# Editing a nanobody against a DUF6843 domain-containing protein

The binder, a nanobody, covered a stretch of beta strand, a neighbouring helix and the adjoining loops of a DUF6843 domain-containing protein from Bacillales. The structures and binding effects described here, however plausible, are computed predictions rather than measurements.

Target sequence: MLIVNSGSPDFRAINYYLPKEFEGCAVILYNQKDASPLTISNDKEIDIIFDENGFFKTSSPKDFGWQSEDDSGYHKANYFSGGTPLAKKDIHSHNSGSYGGDNAEDIQHESISVKTKDACQADLVINIIENNLK

Starting nanobody: QVQLQESGGGLVQPGGSLRLSCAASGRTFGFKFRSWFRQAPGKEREFVAVASLDKPVRFYADSVQGRFTVSRDDAKNTVYLQMNSLKPEDTAVYYCAISAEGGFYGEDAYWGQGTQVTVSS

This is the structural model for those sequences.
């Protein structure tokens, strides 16, 4: 049976799995050709599983799963540490951005400050990005 | 001494666009980050966007990603914020800032006086 996906289904949530007792700056790097792609689960969720340093990379673009024209889709972010839900107050910021200018091939990134308000600084995130582009 | 002058604010309908400008003058050497922040009535000032002058990187708060774009004109020592698809919740005083380090929290930054953006029918 051939399944034609002419408008990728929306997902309902992204689950961010941080290491147990993680505190600091978690970083996501998209568009990394040597990394695994994101997948949408049967429950219409995307799982992002950080390593012990709070880093995750994927070959997928940041807008993975957003190809439908339906702007009304429900989108939810769930944060976990060691499998336990984090309180909303423990996520001090969640920023995104680009590296490489305005081109369509720009590398997209996200940074999440967990438990410490100023955990992510622009210089720190830049260093993490550049160290992982080799 | 550093001086920053924002301009381009105003009243706009939902879905509309505005372009903010921030001209920097004075002793700006060493201040490699150009940032935008905003403060709505009764709320804390929040990060909107930042660009680095020496790295090809930009950062955006999640609430504005995909709608706002920070850019710069180095010859004029000016940074811009292009705001598209504006919503009522974007209503705030928008502040330009420059800093040597960071850019997300305004620590050790020089600030402009602000320009009002109002998104209303």
């Amino acid at each position: 049976m051939l399944i034609v996906n002419s408008g990728s289904p929306d997902f309902r949530a992204i689950n961010y799995y941080l290491p147990k007792e993680f505190e600091g700056c978690a970083v996501i790097l998209y568009n990394q050709k040597d990394a695994s792609p994101l997948t949408i689960s049967n429950d219409k969720e995307i799982d992002i599983i950080f390593d012990e340093n709070g880093f995750f990379k994927t070959s997928s673009p940041k807008d993975f799963g957003w190809q439908s024209e339906d702007d009304s889709g429900y989108h939810k972010a769930n944060y976990f540490s060691g499998g336990t839900p984090l309180a909303k107050k423990d996520i001090h910021s969640h920023n995104s951005g680009s590296y490489g200018g305005d081109n369509a091939e720009d590398i997209q990134h996200e940074s999440i400050s967990v438990k410490t308000k100023d955990a992510c600084q622009a210089d720190l995130v830049i260093n993490i990005i550049e160290n992982n582009l080799k | 001494q550093v001086q920053l002058q924002e301009s381009g604010g105003g009243l706009v309908q939902p879905g509309g666009s505005l372009r903010l400008s921030c001209a920097a003058s004075g002793r700006t050497f060493g201040f490699k980050f150009r940032s935008w922040f905003r403060q709505a009535p009764g709320k804390e000032r929040e990060f909107v966007a930042v660009a680095s002058l020496d790295k090809p990187v930009r950062f955006y708060a999640d609430s504005v990603q995909g709608r706002f774009t920070v850019s710069r004109d180095d010859a004029k020592n000016t940074v811009y914020l292009q705001m598209n698809s504006l919503k009522p919740e974007d209503t705030a005083v928008y502040y330009c800032a420059i800093s040597a380090e960071g850019g997300f929290y305004g620590e050790d930054a020089y600030w402009g006086q602000g320009t009002q953006v109002t998104v209303s029918s």

Residues are numbered sequentially along each chain, not by an antibody scheme. Initially, binder P56, R58 and Y60 formed backbone hydrogen bonds with target G100, S98 and S96. Binder F33 and F59 rested against the target helix around A122 and I126, while CDR3, the third binding loop, covered target K117 to A122. This sequence was the first working design, and each mutant was built from and compared with the working design of the moment.

## E101Y + G102W + Y105R

This CDR3 mutant ranked far worse. Binder Y105 had lain against target K117, D118 and Q121, whereas E101 and G102 only grazed the target. No reliable binding pose emerged afterwards. Tryptophan may have crowded the loop, but the three effects could not be separated.

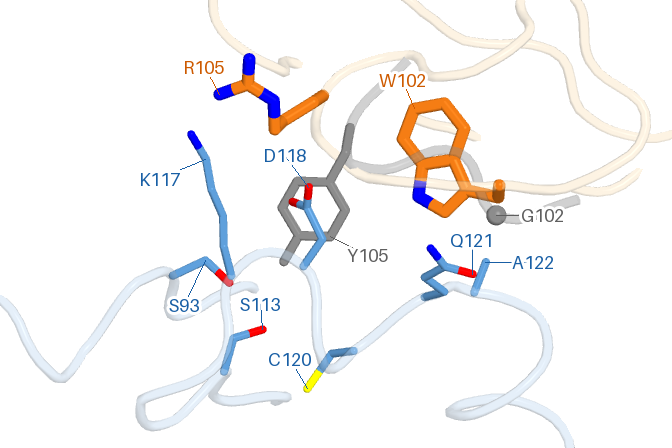
Y105R and G102W near target K117, D118, Q121 and A122, with old side chains gray, new ones orange and target residues blue. Dashes in these pictures mark polar contacts in a single prediction; the discussion ignores those that don't recur across predictions.

## V57K + Y105F

The pair ranked far worse, and the binder could not be placed with confidence. V57, in CDR2, had touched target Y99 and I126, a nonpolar setting that probably suited a charged lysine poorly. Y105F also removed a hydroxyl from a residue that had hydrogen-bonded to the target K117 backbone.

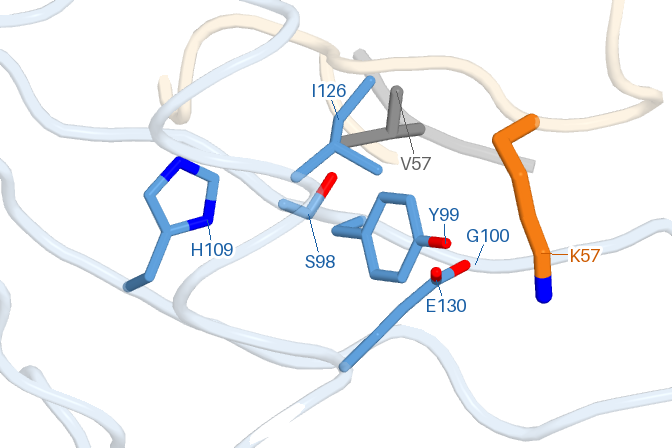
V57K beside target Y99, H109 and I126.

## V57Y

Tyrosine alone at binder position 57 also ranked far worse. It still met target Y99 and I126, and new hydrogen bonds appeared elsewhere, but binder R58 lost its backbone bond to target H109. Binder F47 and K55 also lost contact with target N95 and I126, respectively, suggesting that the larger ring shifted the interface.

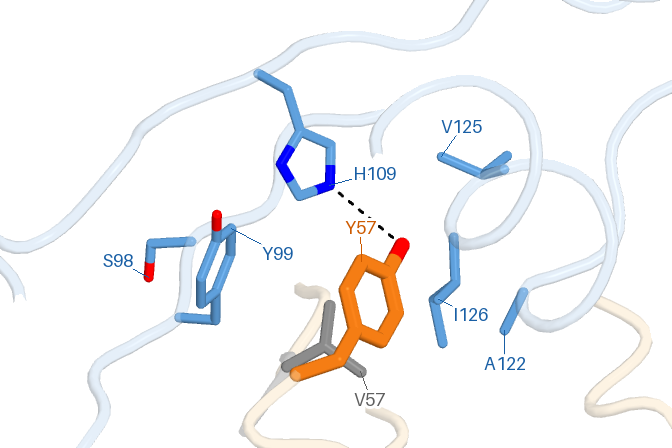
V57Y among target Y99, H109 and I126.

## F31L + F104M

This mutant ranked better and became the working design. Binder position 31, in CDR1, had no consistent target contact in either form. In CDR3, M104 retained contact with target C120 and A122 but not Q121, while binder Y105 gained contact with C120. Flexible methionine may have fitted this loop more easily, though neither edit was tested alone.

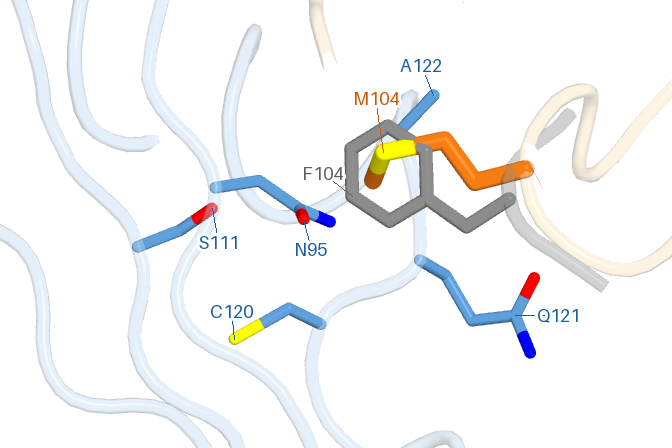
F104M beside target C120, Q121 and A122.

## F33L + P56I + G102V

Together these edits ranked far worse, leaving no dependable pose. Binder F33 had covered target A122, D123 and I126, P56 had met Y99 and G100, and G102 had brushed Q121 and A122. A smaller nonpolar surface, loss of proline's rigidity or crowding by valine could each have contributed.

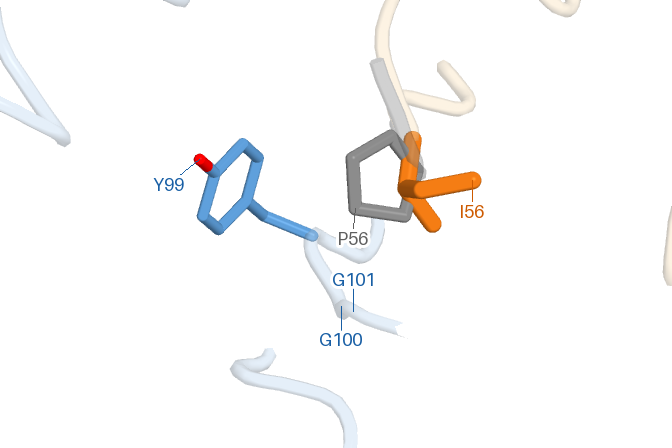
P56I beside target Y99, G100 and G101.

## G102S + Y105N

The ranking was essentially unchanged, and these edits were not kept. Binder S102 hydrogen-bonded to target Q121 and the A122 backbone. N105 also bonded to Q121 and still touched D118, but lacked tyrosine's contacts with target C120. The polar gains may have just offset the lost packing.

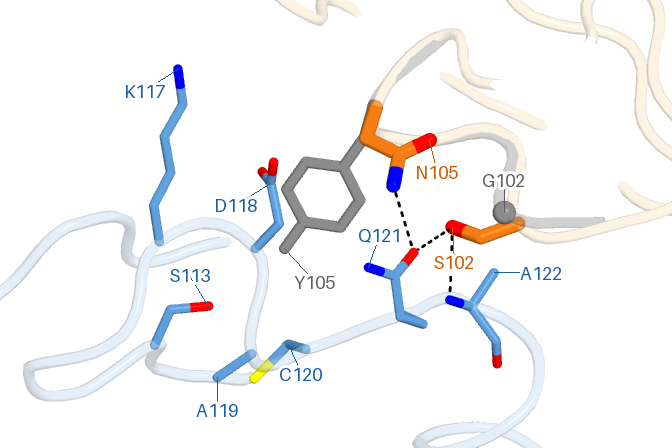
Y105N and G102S along target D118, C120, Q121 and A122.

## F59R + E101Q

This combination ranked far worse and gave no trustworthy pose. Binder F59, in CDR2, had nestled among target H109, A122, V125 and I126, while E101 scarcely reached D123. Placing a charge in that largely nonpolar patch seemed the likelier cause.

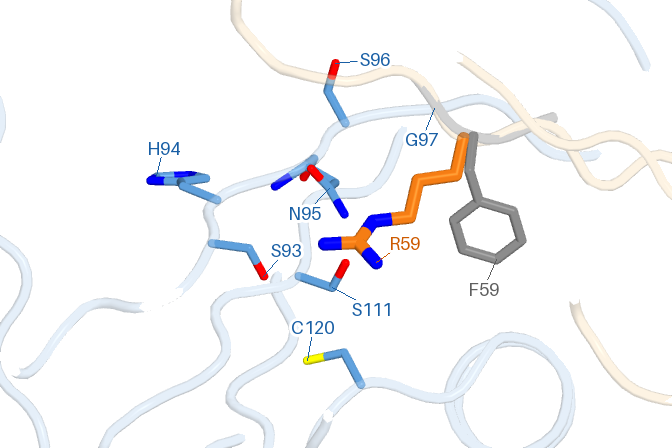
F59R laid onto the earlier design's pose, near target N95, S96 and G97.

## P56M + A100G

These edits ranked far worse, with the binder's placement uncertain. Binder P56 had paired its backbone with target G100, and binder A100 had only skimmed D123. Removing proline and adding glycine both free the backbone, which may have loosened CDR2 and CDR3.

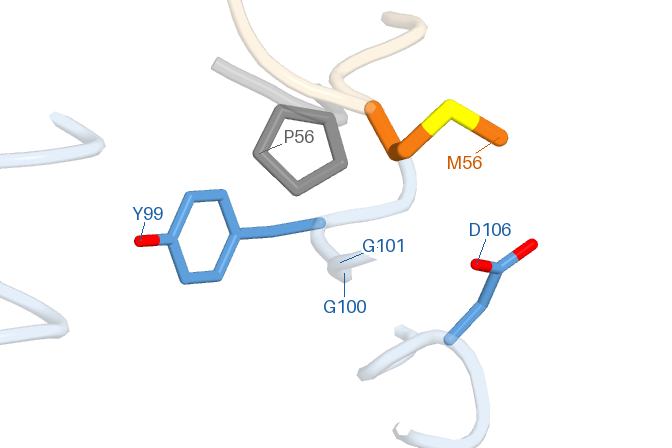
P56M near target Y99, G100 and G101.

## F33N

On its own, this CDR1 edit ranked far worse. The phenylalanine ring had covered target A122, D123 and I126, and with small, polar asparagine no reliable pose remained. The helix therefore appeared to need nonpolar cover here.

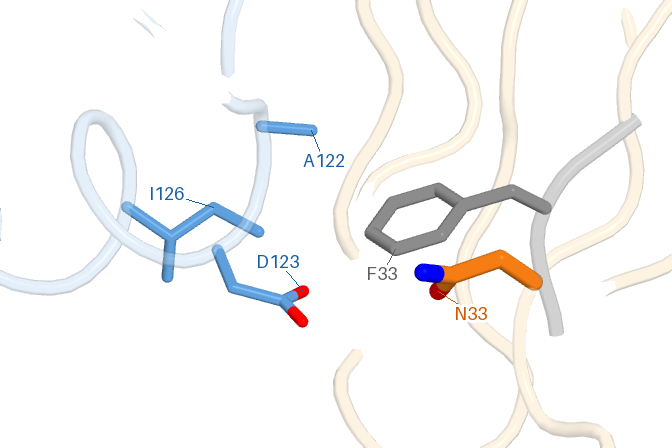
F33N facing target A122, D123 and I126.

## V57A

Alanine at binder position 57 ranked better and was carried forward. It kept contact with target I126 but lost Y99. Meanwhile, binder R58 regained a salt bridge to target D102 seen in the starting design, and M104 reached Q121. Given the tyrosine and lysine results, a small side chain plausibly let CDR2 settle more comfortably against the strand.

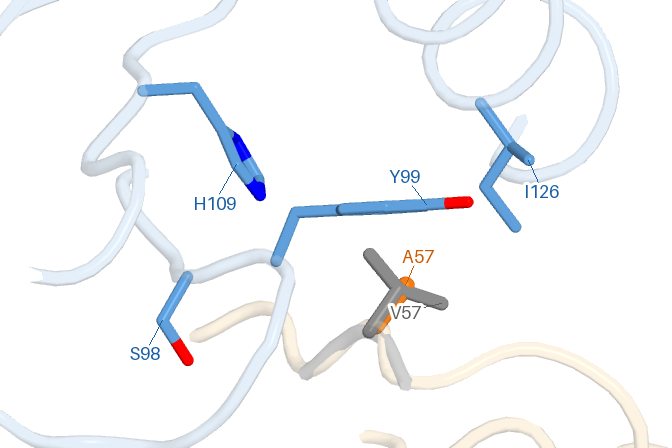
V57A beside target S98, Y99, H109 and I126.

## S52Y

The S52Y mutant ranked far worse. In CDR2, serine had hardly reached target I126, whereas tyrosine pressed against it and hydrogen-bonded to D123. Elsewhere, binder A57 and Q65 gained contacts while M104 lost target Q121. These contacts did not explain so large a drop.

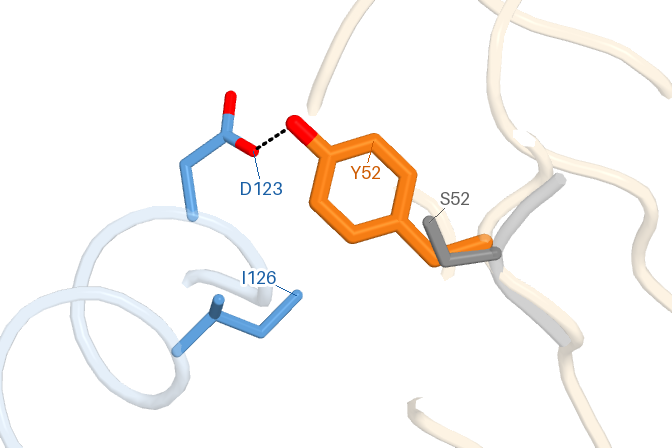
S52Y against target D123 and I126.

## A57L + E107D

A far worse ranking followed these edits, and no pose was convincing. Binder A57 had touched target I126, and leucine may have overfilled that space. E107D shortened a CDR3 side chain but retained the negative charge that had sat near target D118.

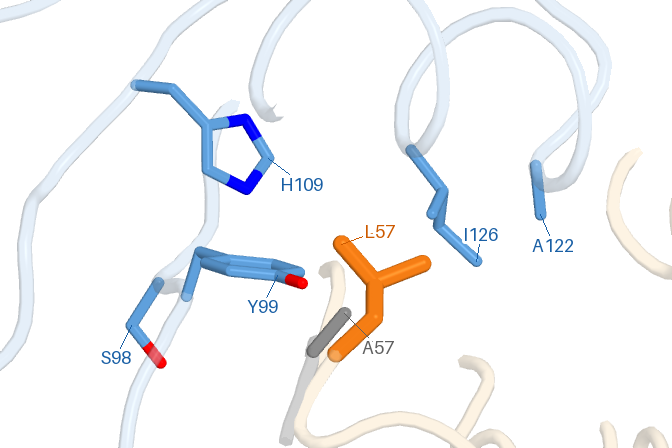
A57L among target Y99, H109 and I126.

## R34M + S52A + Y105G

This mutant ranked better, and all three edits entered the working design. Binder position 34 still had no stable target contact, and A52, like serine, only grazed I126. G105 gave up tyrosine's packing on target D118, C120 and Q121 but bonded to Q121 through its backbone.

Binder G102 gained a backbone bond to target A122 and A57 regained Y99, although K32 lost its salt bridge to D123 and E101 approached that like-charged residue. Glycine may have helped CDR3 lie closer, but no single edit could be credited.

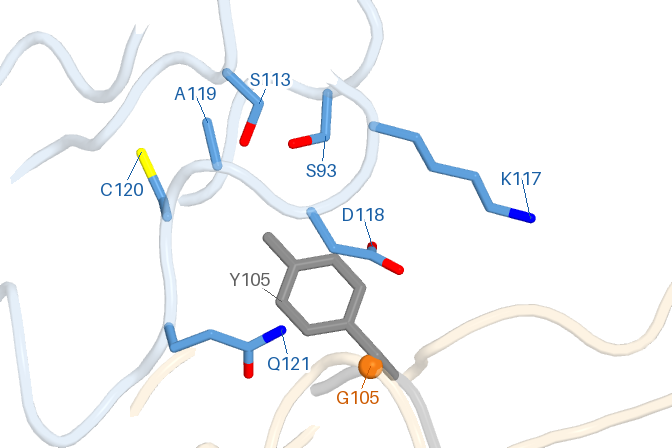
Y105G beside target D118, C120 and Q121.

## R58T

Threonine ranked about level with the working design and was not adopted. It preserved this CDR2 position's backbone bonds to target S98 and H109 and added a hydrogen bond to S98. The backbone apparently mattered more here than the side chain.

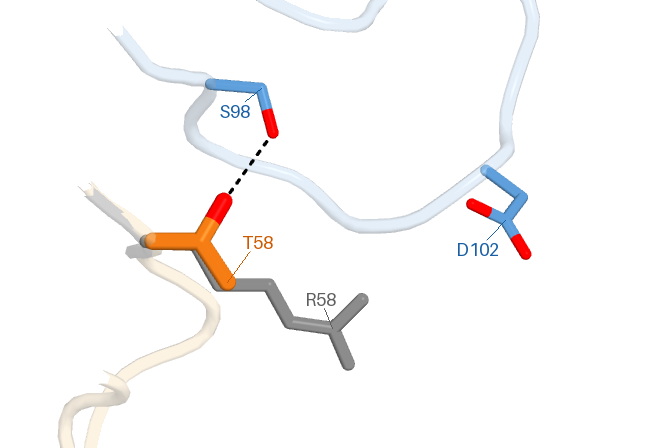
R58T near target S98 and D102.

## F59V + M104G

Shrinking these two residues ranked far worse and left the pose unresolved. Binder F59 had spanned target H109 and the helix, while M104 had covered C120, Q121 and A122. Lost nonpolar packing at either site could account for the result.

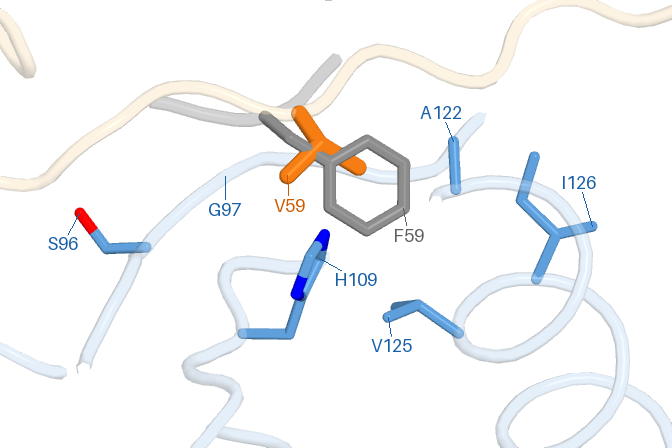
F59V facing target H109, A122, V125 and I126.

## A57K + M104L + G105F

This triple mutant ranked far worse, without a credible pose. Lysine replaced the binder alanine that had touched target Y99 and I126. Branched leucine and bulky phenylalanine replaced two residues whose backbones had bonded to target Q121. The result fitted a size limit at position 57, although the CDR3 edits may also have contributed.

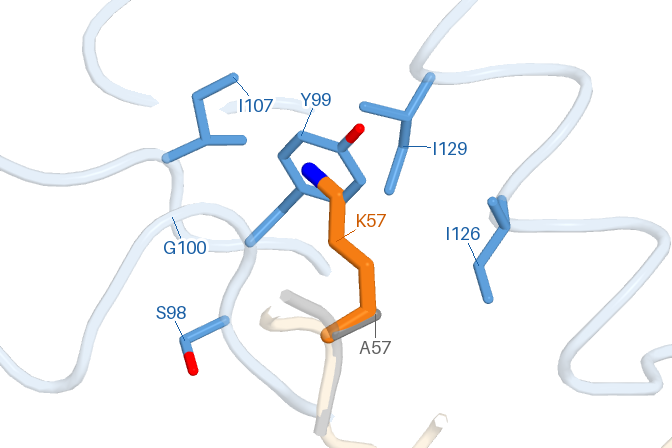
A57K laid onto the earlier design's pose, near target Y99, I107 and I126.

## The final design and the target's preferences

The best design carried F31L + R34M + S52A + V57A + F104M + Y105G. It ranked far better than the start, and its interface was predicted with confidence.

Final nanobody: QVQLQESGGGLVQPGGSLRLSCAASGRTFGLKFMSWFRQAPGKEREFVAVAALDKPARFYADSVQGRFTVSRDDAKNTVYLQMNSLKPEDTAVYYCAISAEGGMGGEDAYWGQGTQVTVSS

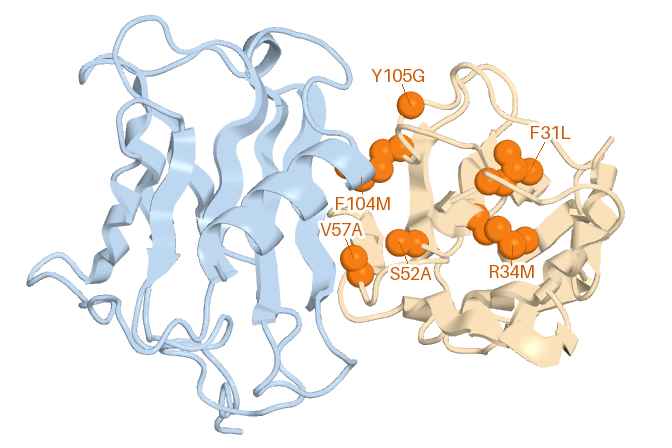
The final complex, with the target pale blue, the binder pale orange and side chains that differ from the start as orange spheres.

The predictions favored aromatic cover of the target helix by binder F33 and F59, alongside backbone pairing through P56, R58, Y60 and D62. Position 58 accepted threonine as well as arginine, while position 57 did best with small alanine. In CDR3, they favored M104 against target C120 to A122, with G102, G103 and G105 supplying backbone hydrogen bonds, though the edits there were only tested in combination.

The predictions disfavored bulk at binder positions 52 and 57 and a small polar residue at 33. Mutants that replaced P56 or F59 among other edits also ranked far worse. Extra side-chain hydrogen bonds did not by themselves improve predicted binding, and this surface appeared to prefer a close backbone fit around a few nonpolar anchors.